The starting design is a helical minibinder of 63 residues, modelled against a YtkA-like domain-containing protein from Arcobacteraceae. Its first helix lies along the target's strands, while its third meets the neighbouring loops.

Target: MKNIFKLFAGLLVAFNLVHADPLLQEGSKDGYDVKLSSEKSLVMGSNEIIIELAKDGAKLSNAKVKIKFFMPEMPGMPYMESEIKGKIVDGKFKASVNFAMGGTWQYQLKFKTEDGKVHTVRGSVNI

Starting design: SRIIRRASRLLDRVEEEGLSPELADEINRMIAELRRAERREPNPITRQVMRFYRRALQRRLGQ

Predicted complex (target, then binder):
């Protein structure tokens, strides 16, 4: 596989229909390991996004989670959001998220741990 | 637009809770509101977003 071919394919997305990889984002927040993933590339319409939380290698349980995806209002484009609430079970929560339009969506993930503290992670995804 | 946010929230509630008789009634009312709003909406992008939510809500009733 050639680096030039990858760059050329990325530069020619509109011309050659480059497939996006499934979602995978990882990081740490307040000592927690946070992972967002999907089995398939994100698309307009319905998607399954997996949220995983762990601390010191141990999967969390009983954490309440909320994830909001949004596109800010801009001239000619309405504000759009999808917000899913749930609970981490065996380290994991699977959210069914609907994206009404392609493009870059911002997100805010909040999780509440058993000590009552709320932790917030922000990022973006491309649809 | 206020109707788009309401429609989106209703769809998200169905994804969280599953369908119930009460939620189905809300969905039917929202579909009617969206149909009317689509006819009045001059902006084609906003109209397309309204249509997206109407069709998504219709799918949840037709499963």
């Amino acid at each position: 596989m050639k680096n030039i071919f990858k760059l050329f394919a990325g530069l020619l997305v509109a011309f050659n229909l480059v497939h996006a990889d499934p979602l995978l984002q990882e990081g740490s927040k307040d000592g927690y390991d946070v992972k967002l993933s999907s089995e398939k590339s994100l698309v307009m319409g319905s998607n399954e996004i997996i949220i995983e939380l762990a601390k010191d290698g141990a999967k969390l349980s009983n954490a309440k989670v909320k994830i909001k995806f949004f596109m800010p209002e801009m001239p000619g484009m309405p504000y759009m959001e999808s917000e899913i609430k749930g609970k981490i079970v065996d380290g994991k929560f699977k959210a069914s998220v609907n994206f009404a339009m392609g493009g870059t969506w911002q997100y805010q993930l909040k999780f509440k741990t058993e000590d009552g503290k709320v932790h917030t992670v922000r990022g973006s995804v491309n649809i | 637009s206020r109707i788009i946010r309401r429609a989106s929230r209703l769809l998200d509630r169905v994804e969280e809770e599953g369908l119930s008789p009460e939620l189905a009634d809300e969905i039917n009312r929202m579909i009617a509101e969206l149909r009317r709003a689509e006819r009045r909406e001059p902006n084609p992008i906003t109209r397309q977003v309204m249509r997206f939510y109407r069709r998504a809500l219709q799918r949840r009733l037709g499963q």

The structures and outcomes here all come from prediction, and none has been tested in the lab.

On helix 1, I4 and R5 rest against the target's P78 and Y79, while S8, R9, D12 and E16 hydrogen bond to its backbone at E81, E83 and K85. L11 and E15 meet the target's N98. The binder's N43, I45 and V49 follow the target loop from G76 to M80, and F52 and Y53 lie by the target's A100. Each variant is compared with the template, the best design so far, which begins as this one.

With L11V/D12L/E16P/V49A, predicted binding is far weaker. No reliable pose emerges. Leucine cannot reproduce D12's hydrogen bond to the target's S82, and proline tends to disrupt a helix, so either could contribute.

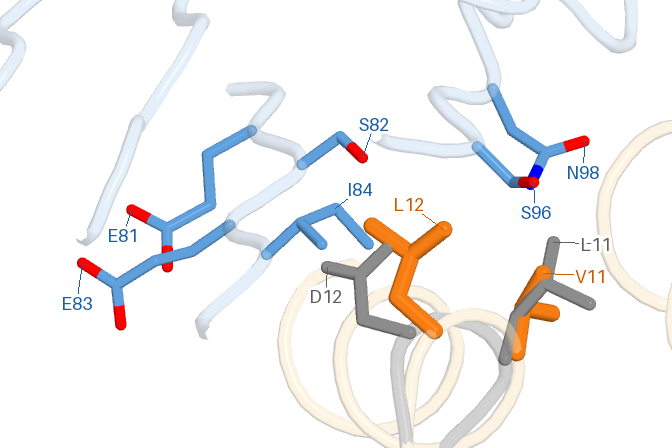
D12L and L11V laid onto the template's pose near the target's S82 and N98, with old side chains gray, new ones orange and target residues blue. Dashes in these pictures mark polar contacts in a single prediction; the text counts only contacts that most of the models share.

E15Y/E16D/F52L is expected to be a much weaker binder. Its placement is uncertain, leaving only the old contacts to reason from. Tyrosine is bulky for the spot where E15 bonds to the target's N98, and leucine offers less surface than F52 spread over the target's G45, N98, F99 and A100.

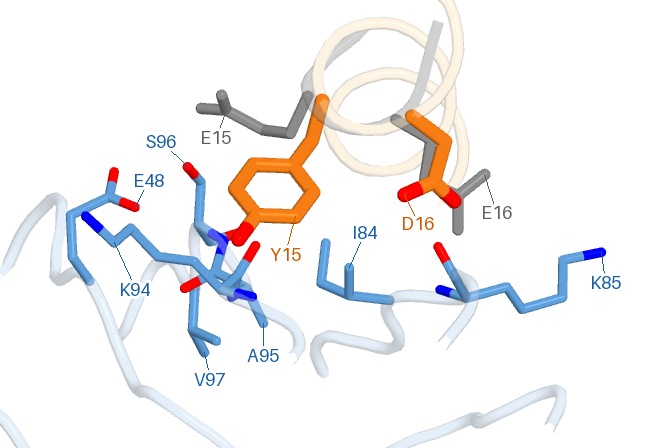
E15Y and E16D laid onto the template's pose near the target's I84, K85 and S96.

Computed binding goes down for E16T/N43Q/I45V. T16 only grazes the target's I84 and loses the backbone bond to K85, while Q43 no longer bonds to G76. The binder's R9 also releases the target's E83. V45 keeps the target's M77 and adds M101, and the binder's T46 settles against P78, but this extra packing apparently does not repay the lost hydrogen bonds.

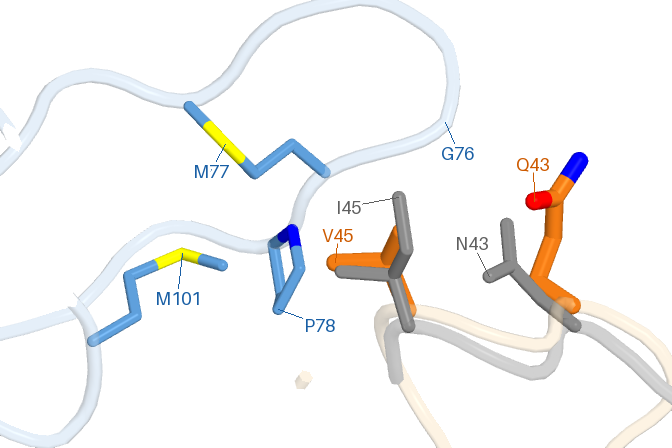
I45V and N43Q beside the target's G76, M77 and M101.

R5K/E16R/F52L is predicted to destabilize the complex severely. The binder finds no dependable position. R16 would put a positive charge beside the target's K85, where glutamate was a natural fit, and the F52 ring is gone as well.

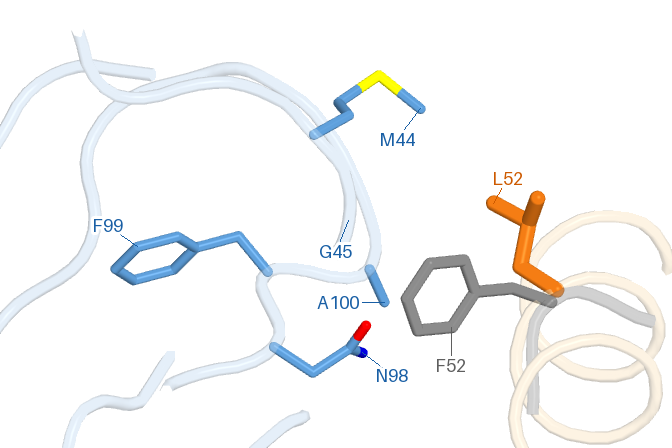
F52L with the target's G45, N98, F99 and A100.

Predicted binding is greatly reduced by R5K/D12Q/E16S/N43S. K5 moves from the target's Y79 to E81, and Q12 gives up the S82 to I84 stretch for a hydrogen bond to N98. S16 makes no lasting contact, and S43 just brushes the target's G76. With R9's backbone bond also lost, helix 1 seems to have let go of much of the strand.

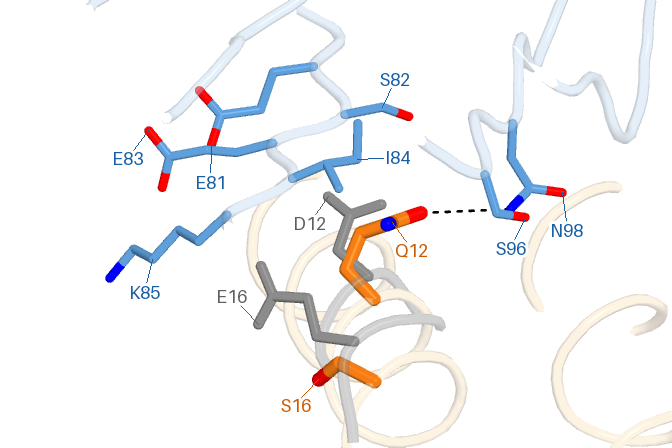
D12Q and E16S with the target's S82, I84, K85 and N98.

For R9L/E16Q/F52H, predicted binding is weaker. L9 lies against the target's E81 without arginine's backbone bond to E83. Q16 stays on the target's I84 but trades its bond to K85 for the backbone of K94 and S96. H52 bonds to the target's N98, which E15 abandons for S46, and keeps A100 while losing G45 and F99. The new polar contacts may be a poor exchange for phenylalanine's broad coverage.

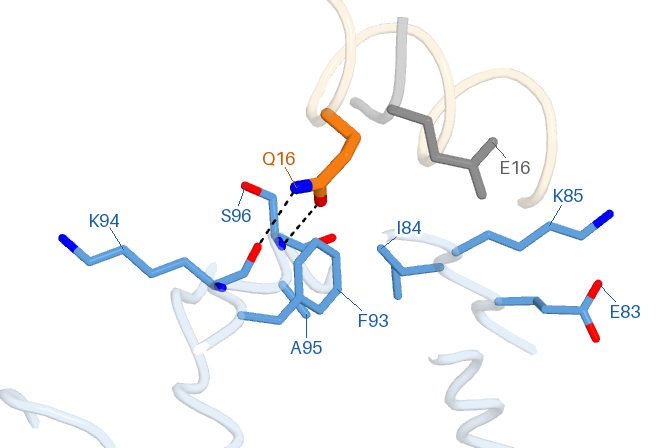
E16Q with the target's I84, K85, K94 and S96.

I4T/L11F/D12E/Y53R sends computed binding sharply down. There is no trustworthy pose to inspect. D12E keeps the charge but adds a carbon, which could misplace the group that bonds to the target's S82, though the other mutations are equally open to suspicion.

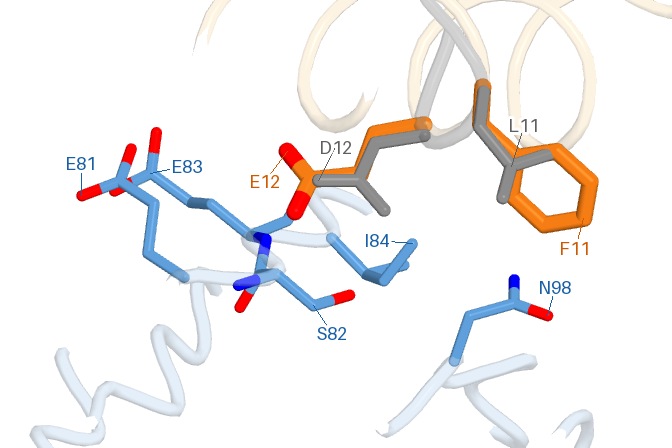
D12E and L11F laid onto the template's pose near the target's S82, E83 and N98.

A much weaker binder is expected from E16Q/I45E/V49A/F52M. Its docking is unresolved. In the template, I45 and V49 give the target's M77, P78 and M80 a nonpolar surface to lean on. Charging one and shrinking the other plausibly spoils that match.

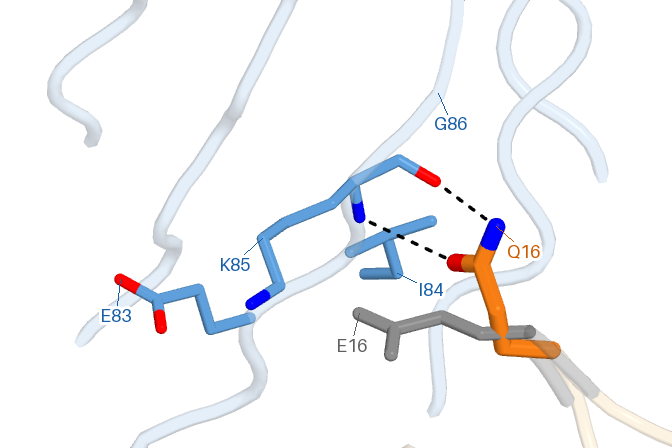
E16Q near the target's I84 and K85.

I4A/S8A/I45V leaves predicted binding greatly reduced. No clear binding mode remains. The mutations trim side chains that touch the target's P78 and M77 and remove the hydroxyl that can bond to its E81 backbone. Which loss matters cannot be told from this variant.

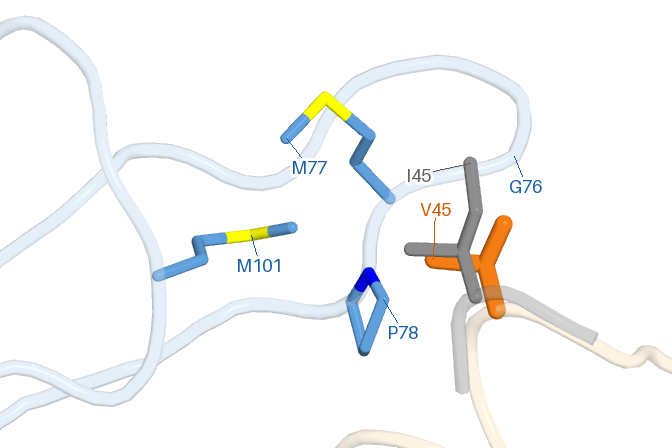
I45V beside the target's M77, P78 and M101.

The combination I4Y/S8K/E16W/F52M is predicted to destabilize the complex heavily. The pose is again unreliable. Much larger side chains now occupy the places facing the target's P78, E81 and I84, so crowding is possible, and flexible methionine replaces the flat ring of F52.

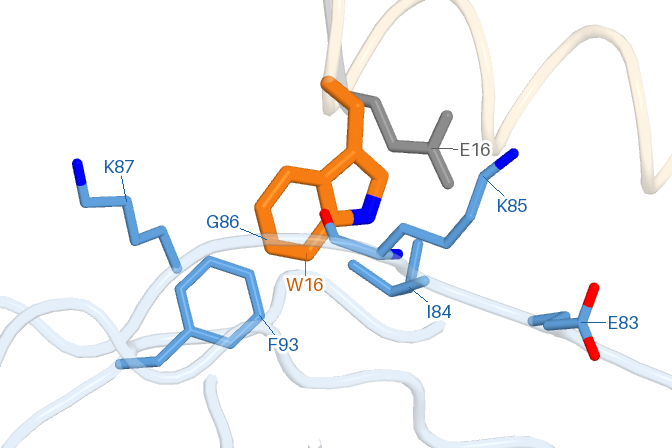
E16W laid onto the template's pose near the target's I84, K85 and F93.

With I4L/L11Q/E16L/V49L, computed binding drops a long way. The binder has no settled orientation. Leucine keeps positions 4 and 49 nonpolar but changes their shape against the target's P78. Meanwhile position 11 turns polar, and position 16 loses the carboxylate suited to the target's K85.

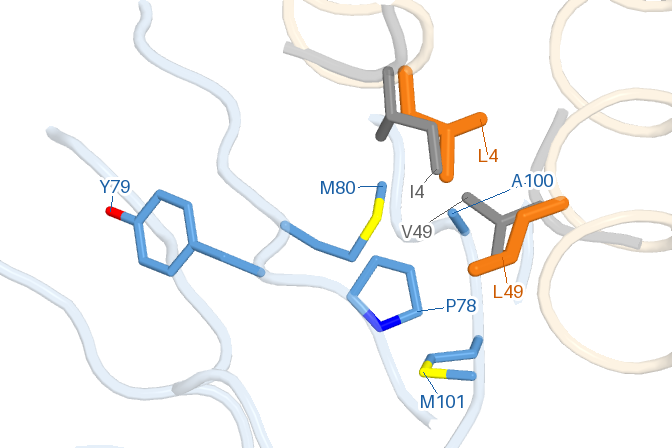
V49L and I4L with the target's P78, Y79 and M80.

Predicted binding for S8T/E15Q/F52N is far weaker. The new contacts cannot be read with confidence. The first two mutations preserve hydrogen bonding groups, whereas small, polar asparagine is very unlike the phenylalanine on the target's F99 and A100. That makes F52N the likeliest cause, although it is not isolated.

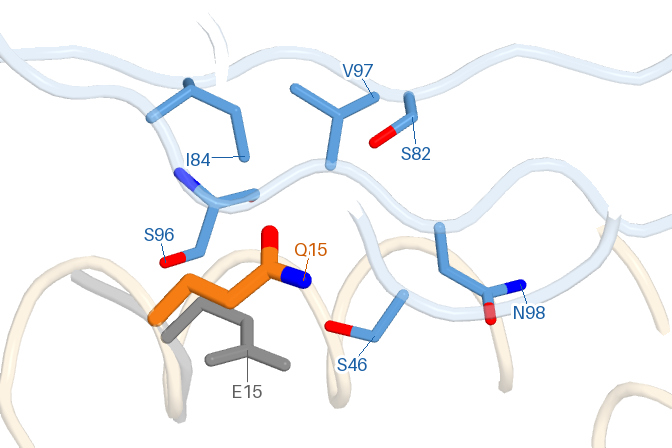
E15Q beside the target's S96 and N98.

D12M/F52T/Y53V is expected to bind much more weakly. It yields no convincing pose. Methionine lacks aspartate's polar grip on the target's S82 and E83, and both rings by the target's A100 become short, branched side chains that are less comfortable in a helix.

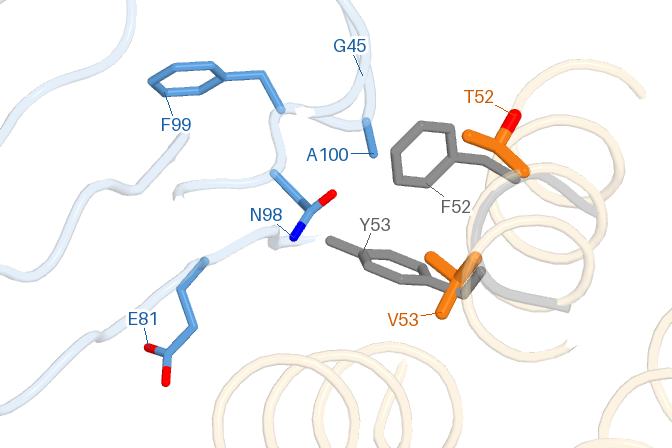
F52T and Y53V laid onto the template's pose near the target's F99 and A100.

R9Q/D12W/E15S/E16D lowers computed binding steeply. Where the binder sits is unclear. Every mutation alters a hydrogen bonding residue on helix 1: tryptophan may be too large against the target's S82, and the shorter residues at 15 and 16 may fall short of its N98 and K85.

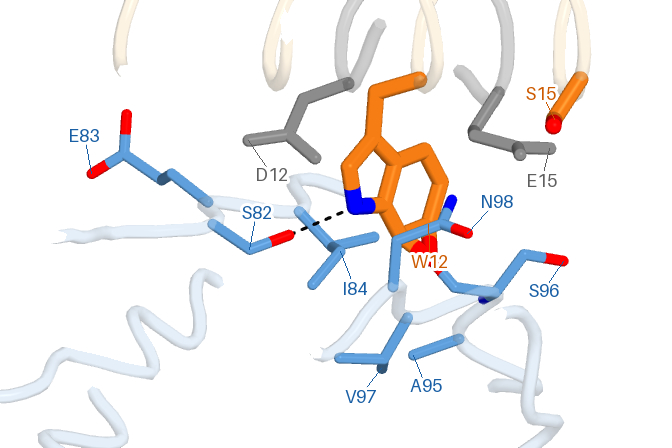
D12W and E15S with the target's S82, S96 and N98.

With E15Q/I27A/T46Y, predicted binding is improved, and this variant becomes the template. T46 hardly reached the target's P78, but Y46 lies across G76, M77 and P78, a glycine and nonpolar stretch well suited to a ring. Q15 keeps the bond to the target's N98 and adds one to the S96 backbone, as an amide can donate hydrogen bonds where a carboxylate only accepts them.

The binder's S8 and R9 lose their backbone bonds, but R9 leaves the like charge of the target's K85 and forms a salt bridge with E81. Position 27, on helix 2, has no regular target contact either way. The mutations share the credit, and E15Q's earlier appearance alongside F52N shows how much depends on the accompanying changes.

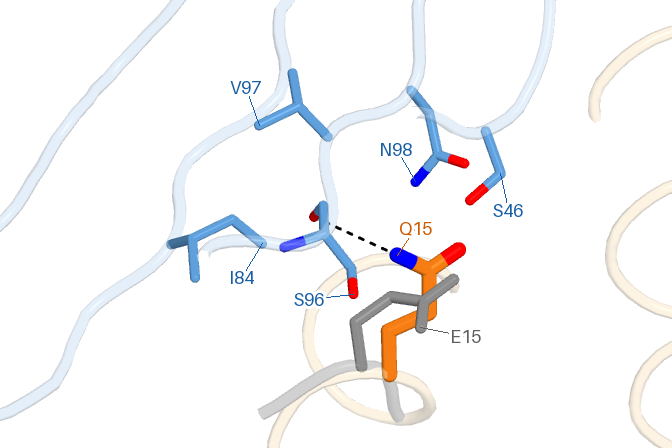
E15Q with the target's S46, S96 and N98.

On the new template, S8R/Q15T/Y46E/F52N gives far weaker predicted binding. No pose is well supported. The rings covering the target's G76 to P78 loop and its F99 patch both become polar side chains, and threonine may be too short to make Q15's bonds.

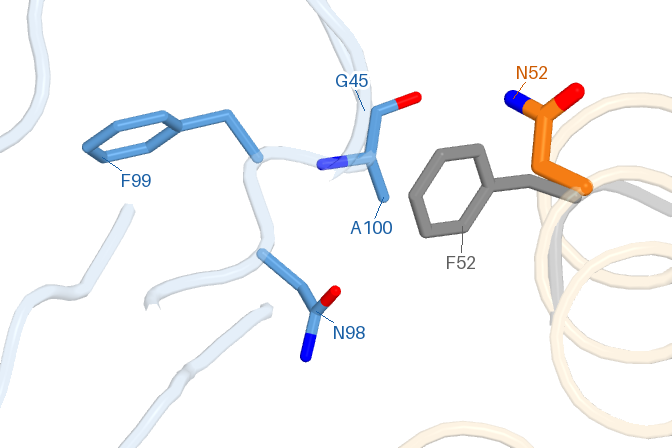
F52N laid onto the template's pose near the target's G45, F99 and A100.

S8A/S20T/E26R/Y53H is expected to be a stronger binder and takes over as the template. The contacts do not explain why. A8 only skims the target's E81, as S8 did by this stage, H53 has less hold on A100 than tyrosine had, and Q15 loses its bond to the target's S96 backbone. Positions 20 and 26 make no consistent target contact. An effect on the binder's own fold is possible, since alanine favors helices, but that is a guess.

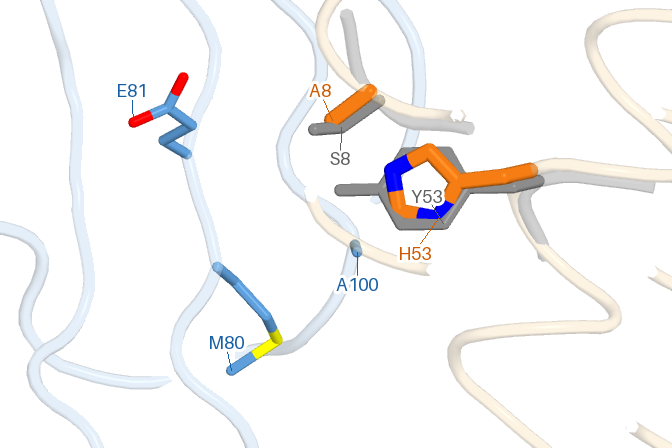
Y53H and S8A with the target's E81 and A100.

D12R/Q15E/I45L/Y46I is predicted to destabilize the complex greatly, so the template stays. The binder cannot be placed with any certainty. Long, positive arginine replaces the compact aspartate at the target's S82, position 15 loses its amide, and the side chains against the target's M77 are reshaped.

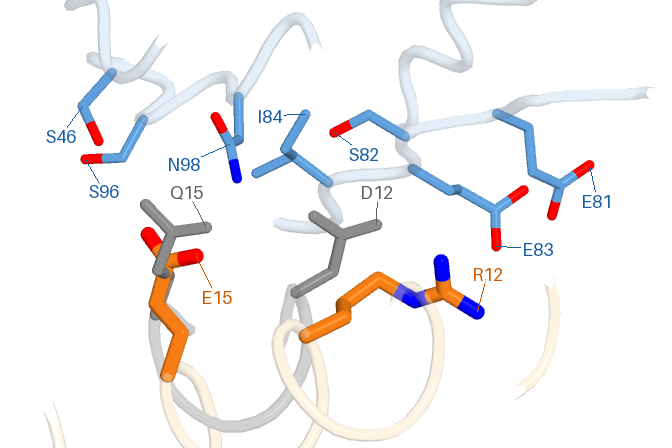
D12R and Q15E laid onto the template's pose near the target's S82, S96 and N98.

The best design overall carries S8A/E15Q/S20T/E26R/I27A/T46Y/Y53H. Its predicted binding is far stronger than the starting design's, and its interface is modelled with confidence.

Final design: SRIIRRAARLLDRVQEEGLTPELADRANRMIAELRRAERREPNPIYRQVMRFHRRALQRRLGQ

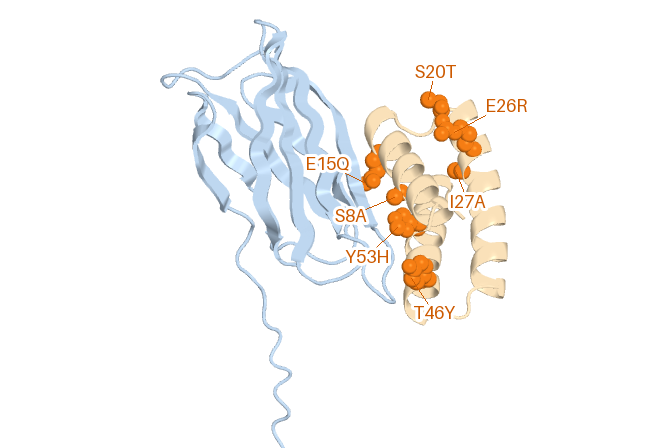
The whole final complex, with the target pale blue, the binder pale orange and side chains that differ from the start as orange spheres.

For this target, the predictions favor polar side chains along the strands and nonpolar ones against the loops. On helix 1, that means a short aspartate at 12 for the target's S82 and E83, glutamate at 16 by I84 and K85, glutamine at 15 for N98, and arginine at 9 to pair with E81. The binder's I4, R5 and L11 add packing, and its N43 bonds to the target's G76 backbone. On helix 3, the preference is for rings at 46 and 52, covering the target's G76 to P78 loop and its G45, F99 and A100 patch, with I45 and V49 against M77, P78 and M80. The serine at 8 and tyrosine at 53 appear dispensable.

The predictions argue most consistently against replacing D12, E16 or F52, since every variant that does so is computed to bind more weakly. They also discourage putting charges against the target's methionine and proline loop. No mutation is tested alone, so these preferences are inferred from combinations.